The target here is a SufE family protein from Chloroflexota, and the sequence shown may be only one domain of it. Proteins of this family are known for helping bacteria assemble iron-sulfur clusters.

Target sequence: MERLMTPKDYLETIAEDLADLTREEKLLTLRDYGEQLPPMDDTLKTEENMVPGCASATYIVCHHNPDGTLHFIGDSQSFISKGYIYVLTQAFNGCTPQELANSQDYVQAFAEKTGVRLSMIASRANVFERIYHFMQMKALAQ

The binder is a nanobody, a single antibody domain that usually grips its target with three loops, CDR1, CDR2 and CDR3.

Starting binder sequence: QVQLQESGGGLVQAGGSLRLSCAASGNILLLNRMGWYRQAPGKEREFVAAIRYFGKTTYADSVKGRFTISRDNAKNTVYLQMNSLKPEDTAVYYCASGVKLYWGQGTQVTVSS

Backbone model:
């Protein structure tokens, strides 16, 4: 399979699909997305790989491909966070570190447009962005 | 990212019915909008029908009332029920993602007089 969409294109497309959904439909969609994550090897579920500030244990691992692009693996105890991980890994797997670093505005716009705060407990308002920022940290830590 | 496999095509008499299936696998972010397109010999590929994840549908005017698109999200499968078929419906029918980046190989539908 070839990568045909930029992170911007992925995030904008998915945000449009989610923005006019009801709260229940958004939650069902995120659950379905999270179910697509492959199981993470328990040996990777370490403190070094844990996203800080998340109420449920959430893990991200970053690999650098030989061509300099990135590959992320993630897991969480929260089905909502698993859904977020699926969105973020599909958007950024195969991107360059520069593409990842330059995507802050698209990630913020996704979180705002999809209305996750309106559909969820307020304490979860920033989880999507926390995972993204942790991905940036993992990409730099080579 | 996405693999699409059509089935269900064939030869049918005018006025008959066929049901096409499209089994999808891969990145389900790209399956929120699924559709059917068709291409007759010597013509451009044209839109037939589309369906969104929770069931909202759109149809080309030429097929409204005769064709019904549906989906089963548990199986990641989209269907096209084609009734009251006409010779002008003869084409290769393609399943596509909503952004038209991923296509199946197509299934031939031939409607004889």
């Amino acid at each position: 399979m070839e990568r045909l969409m930029t992170p911007k294109d992925y995030l904008e497309t998915i945000a449009e699909d989610l923005a006019d959904l009801t709260r229940e439909e958004k939650l069902l969609t995120l659950r379905d997305y999270g179910e697509q994550l492959p199981p993470m090897d328990d040996t990777l579920k370490t403190e070094e790989n844990m996203v800080p500030g998340c109420a449920s244990a959430t893990y991200i691992v970053c690999h650098h491909n030989p061509d300099g692009t990135l590959h992320f693996i993630g897991d969480s105890q929260s089905f909502i966070s698993k859904g977020y991980i699926y969105v973020l890994t599909q958007a950024f797997n195969g991107c360059t570190p520069q593409e990842l670093a330059n995507s802050q505005d698209y990630v913020q716009a996704f979180a705002e447009k999809t209305g996750v705060r309106l559909s969820m407990i307020a304490s979860r308002a920033n989880v999507f962005e926390r995972i993204y920022h942790f991905m940036q940290m993992k990409a730099l830590a080579q | 990212q996405v693999q699409l496999q059509e089935s269900g095509g064939g030869l049918v008499q005018a006025g008959g019915s066929l049901r096409l299936s499209c089994a999808a696998s891969g990145n389900i972010l790209l399956l929120n909008r699924m559709g059917w397109y068709r291409q007759a010999p010597g013509k451009e590929r044209e839109f037939v029908a589309a369906i969104r994840y929770f069931g909202k549908t759109t149809y080309a005017d030429s097929v409204k009332g005769r064709f019904t698109i549906s989906r089963d999200n548990a199986k990641n499968t989209v269907y096209l029920q084609m009734n009251s078929l006409k010779p002008e419906d003869t084409a290769v029918y393609y399943c596509a993602s909503g952004v038209k980046l991923y296509w199946g190989q197509g299934t031939q539908v031939t409607v004889s007089s």

Binder residues are numbered straight along this chain, not by an antibody scheme. The structures and the direction of every binding change below are computer predictions, and no measurement has confirmed them.

The site to keep in mind is mostly helical. It mixes greasy and aromatic residues (I14, L18, L21, L28, Y10, Y33, Y86) with several acids (D9, D17, E25, D32), and a loop near the start of the chain adds E2, R3 and M5. The starting binder has no pose on the target that the prediction trusts, so the early rounds have to be reasoned from chemistry alone. Each round swaps one or two residues in the current lead, and a variant replaces the lead only if it is predicted to bind better.

Should I prioritize N to L at position 27 together with L to N at position 29 when choosing which binders to make? No, deprioritize the pair; predicted binding falls, and the starting binder stays the lead. Both positions sit in CDR1, and the swaps trade a polar side chain for a greasy one and the reverse. With no reliable pose before or after, no contact explains the drop. One possible reason is that a polar N at position 29 suits a greasy part of the site poorly.

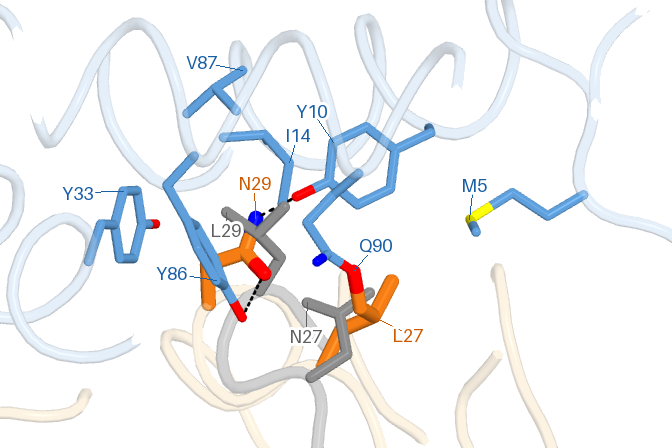
N to L at position 27 and L to N at position 29, with the old side chains in gray, the new ones in orange and target residues including Y10, I14, Y33 and Y86 in blue. Dashes in these pictures mark polar contacts in a single prediction; a bond that most other predictions lack is treated as absent in the text.

Would a variant with N to D at position 32 and Y to F at position 53 bind the target less well than the current lead? Yes, less well, by prediction, so the lead is unchanged. Position 32 is in CDR1 and position 53 in CDR2. The first swap adds a negative charge, and the second removes a hydroxyl group. Neither version has a dependable pose, but an extra negative charge may be unwelcome beside a site this rich in acids.

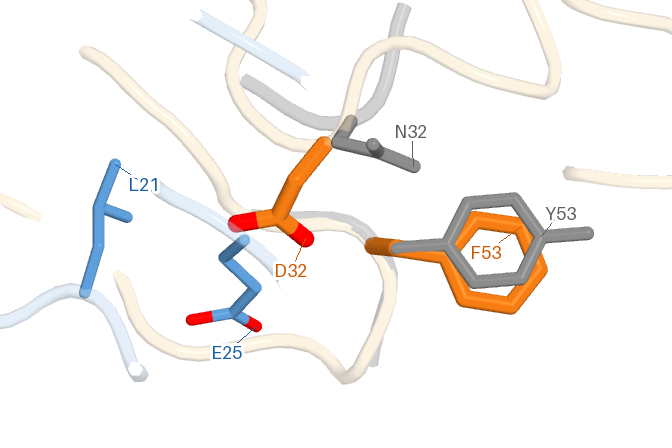
N to D at position 32 and Y to F at position 53, near target residues L21 and E25, with the old binder laid onto the new pose.

Suppose the current lead acquires N to S at position 27 and L to Q at position 29. Which way would binding move? Downward, most likely, and the lead stays as it was. S is a smaller polar residue than N, while Q puts a polar group where L was greasy. The contacts are again unresolved, though the loss of a greasy side chain at position 29 could account for the result, as it could in the first round.

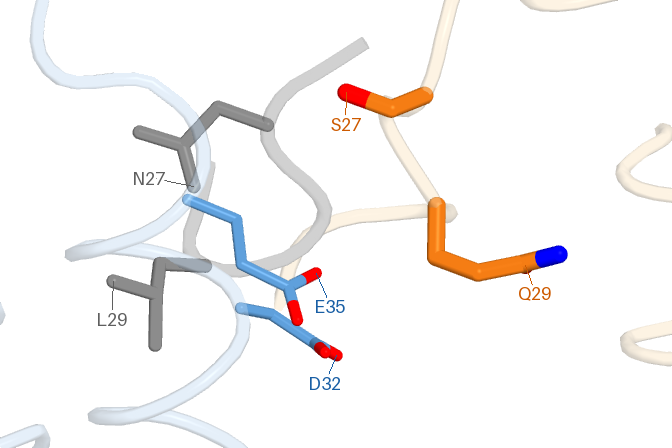
N to S at position 27 and L to Q at position 29, near target residues D32 and E35, with the old binder laid onto the new pose.

Should I prioritize R to T at position 33? No, leave it aside; binding is predicted to fall, and R33 stays in the lead. This is a single swap in CDR1, so the drop belongs to this position. T is shorter and uncharged. No trusted pose shows what R33 touches at this stage, but losing a positive charge near an acidic site is a plausible cause.

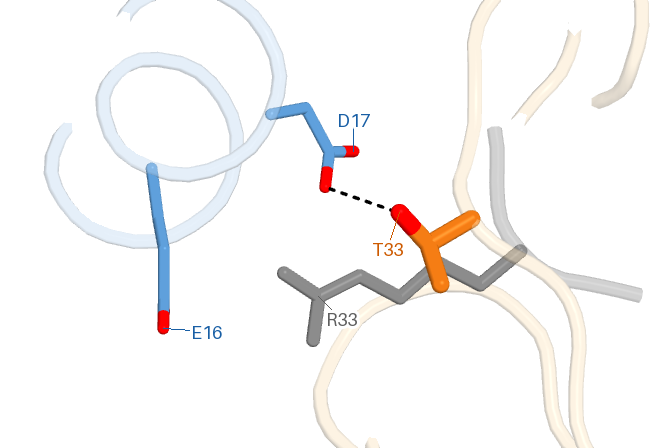
R to T at position 33, near target residues E16 and D17.

Would a variant with L to F at position 29 and R to Y at position 52 bind less well than the current lead? Yes, the prediction has it binding less well, and it is not carried forward. F is a bulkier greasy residue in CDR1, and Y replaces a positive charge in CDR2. The contacts can't be read on either side of the change, and the two effects can't be separated. The lost charge may be part of it.

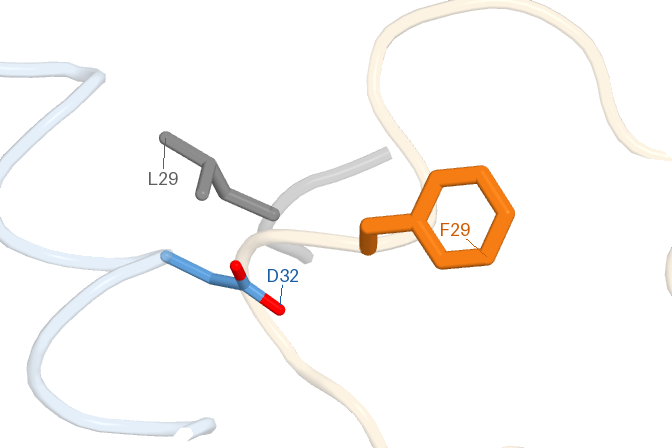
L to F at position 29, near target residue D32, with the old binder laid onto the new pose.

Now give the current lead N to Q at position 32 and L to R at position 101. Which direction would binding move? Upward, most likely, and this variant becomes the new lead. Readable contacts also appear: Q32 in CDR1 rests against D17, while R101 in CDR3 lies against M5 and hydrogen-bonds to T13. R can form polar contacts that L cannot, which may help, but the swaps came together and neither can claim the gain.

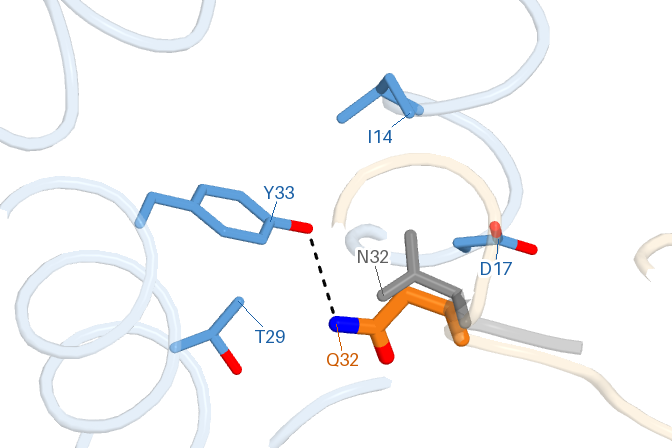
N to Q at position 32, near target residues I14, D17, T29 and Y33.

Should I prioritize L to F at position 29 along with Q to N at position 32? No, pass over it; predicted binding drops, and the lead keeps L29 and Q32. In the lead, L29 nestles among I14, Y33, Y86, V87 and Q90, and Q32 touches D17. The variant has no pose firm enough to show what replaces those contacts. F may be too bulky for the space L29 fills, though the shorter N32 could share the blame.

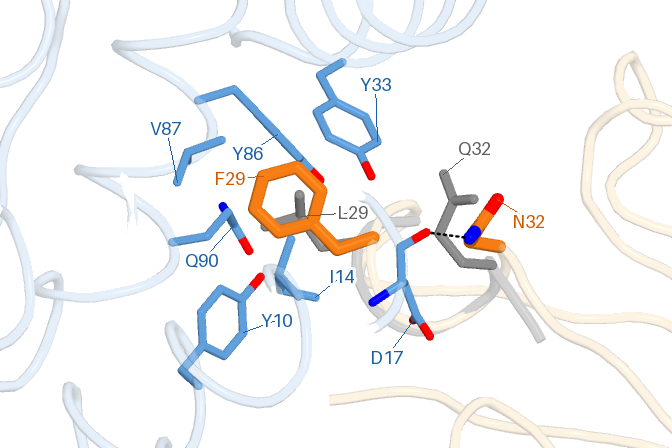
L to F at position 29 and Q to N at position 32, near target residues I14, D17, Y33, Y86 and Q90.

Would the variant with Q to F at position 32 bind the target less well than the current lead? No, it is predicted to bind much better, and it takes over as lead. Because this swap stands alone, the large gain can be assigned to it. Q32 touched only D17; F32 keeps that neighbor and adds L21. An aromatic, greasy ring beside a leucine is a good match, which probably explains much of the improvement.

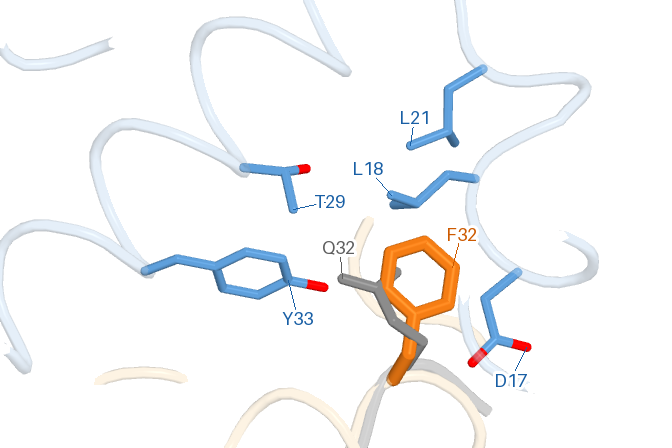
Q to F at position 32, near target residues D17, L18, L21, T29 and Y33.

Imagine the current lead with L to A at position 29 and L to I at position 31. Where does binding go? Upward, most likely, and the pair is carried forward. The contacts alone would not have suggested it. L29 touched Y10, I14, Y33, Y86, V87 and Q90, while the smaller A29 keeps only I14 and Y33. Position 31 has no lasting contact with the target before or after, though nearby L30 gains M5. A smaller residue may let the loop settle better, but the credit remains shared.

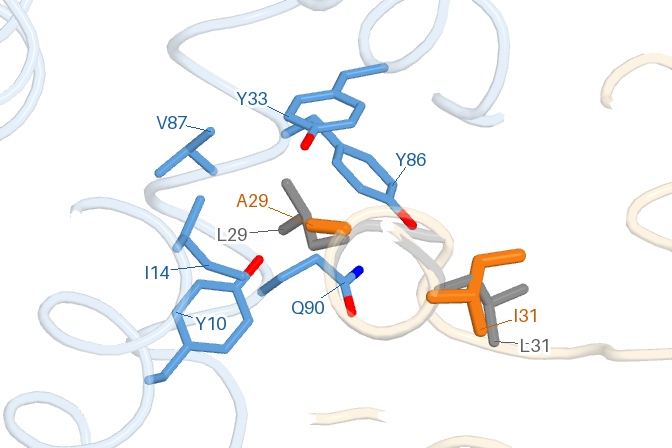
L to A at position 29 and L to I at position 31, near target residues Y10, I14, Y33, Y86, V87 and Q90.

Should I prioritize R to G at position 52? No, it isn't worth prioritizing; predicted binding falls, and R52 stays. This CDR2 residue makes no stable contact with the target in either version, so the contacts don't explain the loss. The swap does remove a positive charge, which may matter at a distance from an acidic site.

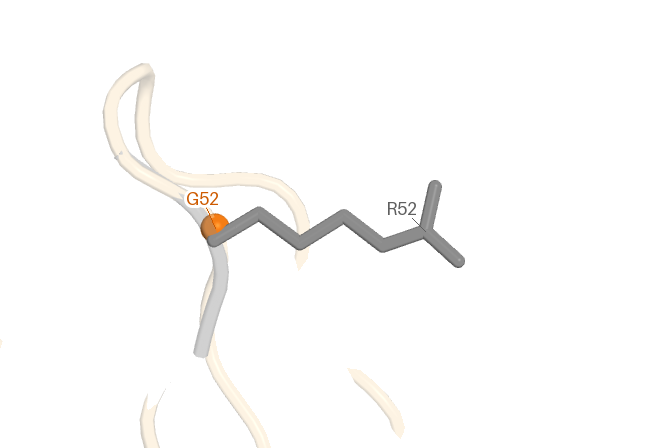
R to G at position 52, with no target residue close enough to be drawn.

Would a variant with F to L at both position 32 and position 54 bind less well than the current lead? Yes, far less well, by prediction, and both F residues stay. In CDR1, F32 touches D17 and L21; L32 keeps D17, loses L21 and picks up L18, T29 and Y33. In CDR2, F54 touches L21, E25 and L28, and L54 loses L21. The variant even gains contacts elsewhere, including a salt bridge from R33 to D20, so counting neighbors misleads here. L is greasy but not aromatic, and the missing rings are the likeliest reason, although the two positions can't be judged separately.

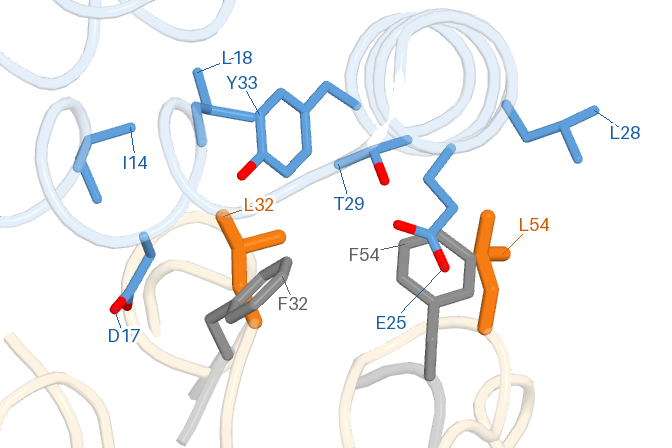
F to L at positions 32 and 54, near target residues I14, D17, L18, E25, L28, T29 and Y33.

If the current lead acquires K to R at position 56, which direction would binding move? Probably nowhere; the prediction is flat, and the lead keeps K56. Neither side chain holds a lasting contact with the target from this spot in CDR2. Both are long and positively charged, so a neutral result is unsurprising.

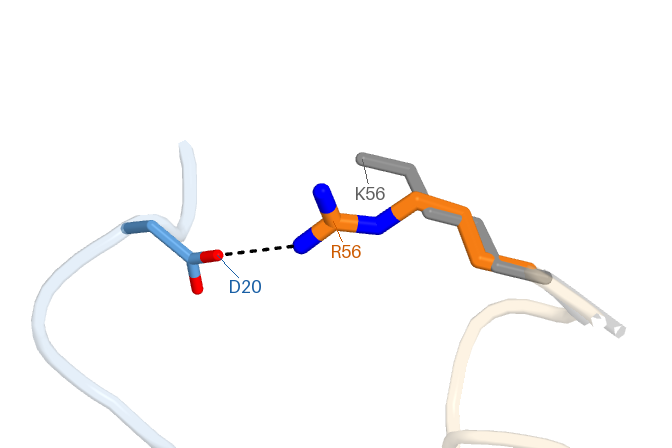
K to R at position 56, near target residue D20.

Should I prioritize R to Y at position 33 together with Y to R at position 102? No, steer away from it; binding is predicted to fall steeply, and the lead is unchanged. In the lead, R33 forms a salt bridge with D17, and Y102 in CDR3 rests against E2. The variant's pose is too uncertain to read. Y carries no charge to pair with D17, which likely hurts, but the part played by position 102 stays unknown.

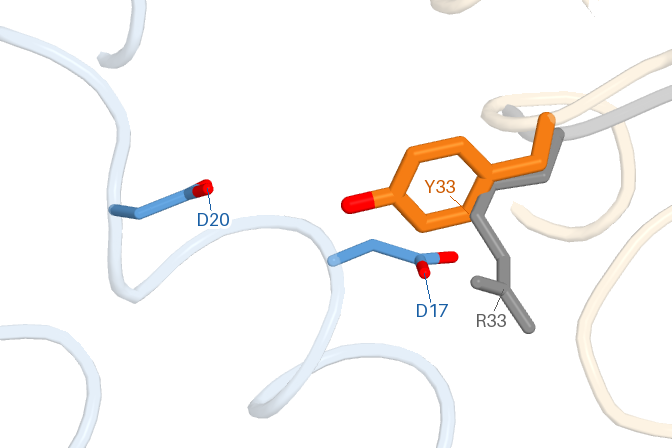
R to Y at position 33, near target residues D17 and D20.

Would the K to N variant at position 100 bind the target less well than the current lead? No, about as well, according to the prediction, so there is no reason to replace the lead. K100 is in CDR3, yet neither it nor N100 makes a steady contact with the target. The swap removes a positive charge with little predicted effect, probably because the side chain has no real partner here.

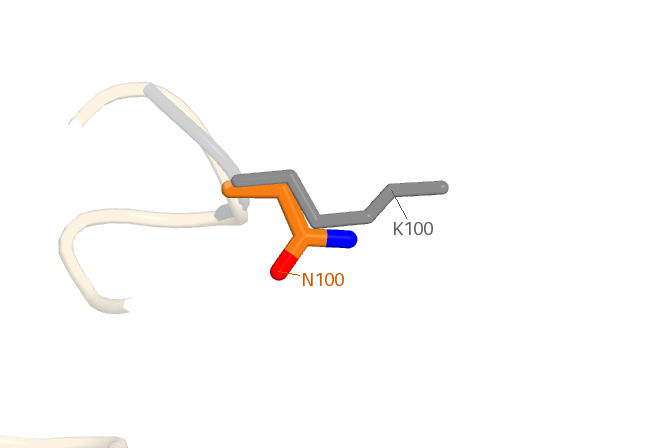
K to N at position 100, with no target residue close enough to be drawn.

Picture the current lead with A to W at position 29 and R to W at position 101. Which way would binding move? Sharply downward, most likely, and the lead keeps both residues. A29 sits against I14 and Y33. R101 touches M5 but also lies near R3, a like charge that looks unfavorable. Removing that clash does not rescue the variant, whose pose can't be trusted. W is far larger than A, so crowding at position 29 is a reasonable suspect, with position 101 possibly contributing.

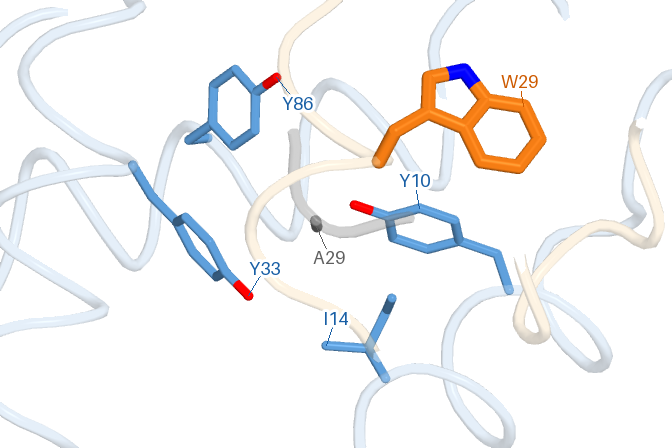
A to W at position 29, near target residues Y10, I14, Y33 and Y86, with the variant laid onto the earlier design's pose.

The best design overall is therefore the lead set by the paired swaps at positions 29 and 31. It differs from the starting binder by A29, I31, F32 and R101, and it is predicted to bind far better, through an interface modelled with moderate confidence.

Best binder sequence: QVQLQESGGGLVQAGGSLRLSCAASGNIALIFRMGWYRQAPGKEREFVAAIRYFGKTTYADSVKGRFTISRDNAKNTVYLQMNSLKPEDTAVYYCASGVKRYWGQGTQVTVSS

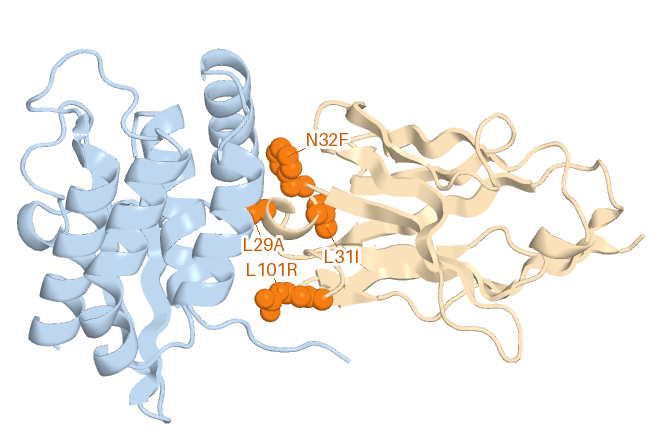
The whole complex, with the target in pale blue, the binder in pale orange and the side chains that differ from the start as orange spheres.

What does this target want from a binder? The predictions favor a CDR1 that does most of the work. Position 32 wants an aromatic ring: F beats Q on its own, and the variants with N, D or L there all fall short, though each of those carried a second swap. Position 33 wants a positive charge facing D17; T alone loses binding, and Y fails in a pair. Position 29 seems to want something small and greasy. A arrived with a gain, while N, Q, F and W all came with losses, but every swap there had a partner, so hold this lesson loosely.

Around these, N27 hydrogen-bonds to Y10, Y86 and Q90, I28 sits among D32, Y33, Q36 and Y86, and L30 touches M5 and Y10. In CDR2, F54 covers L21, E25 and L28, and Y53 hydrogen-bonds to D32. These contacts argue for keeping those residues, though no round tests any of them alone. R52 is also worth keeping, even without a visible contact, since its loss alone weakens predicted binding.

CDR3 is less settled. R101 arrived with a gain, but it sits close to R3, and its separate value is unknown. Positions 56 and 100 tolerate the swaps tried and offer little to build on. Above all, the predictions advise against giving up the positive charge at position 33, trading the aromatic rings at 32 and 54 for plain greasy chains, or forcing bulk into position 29.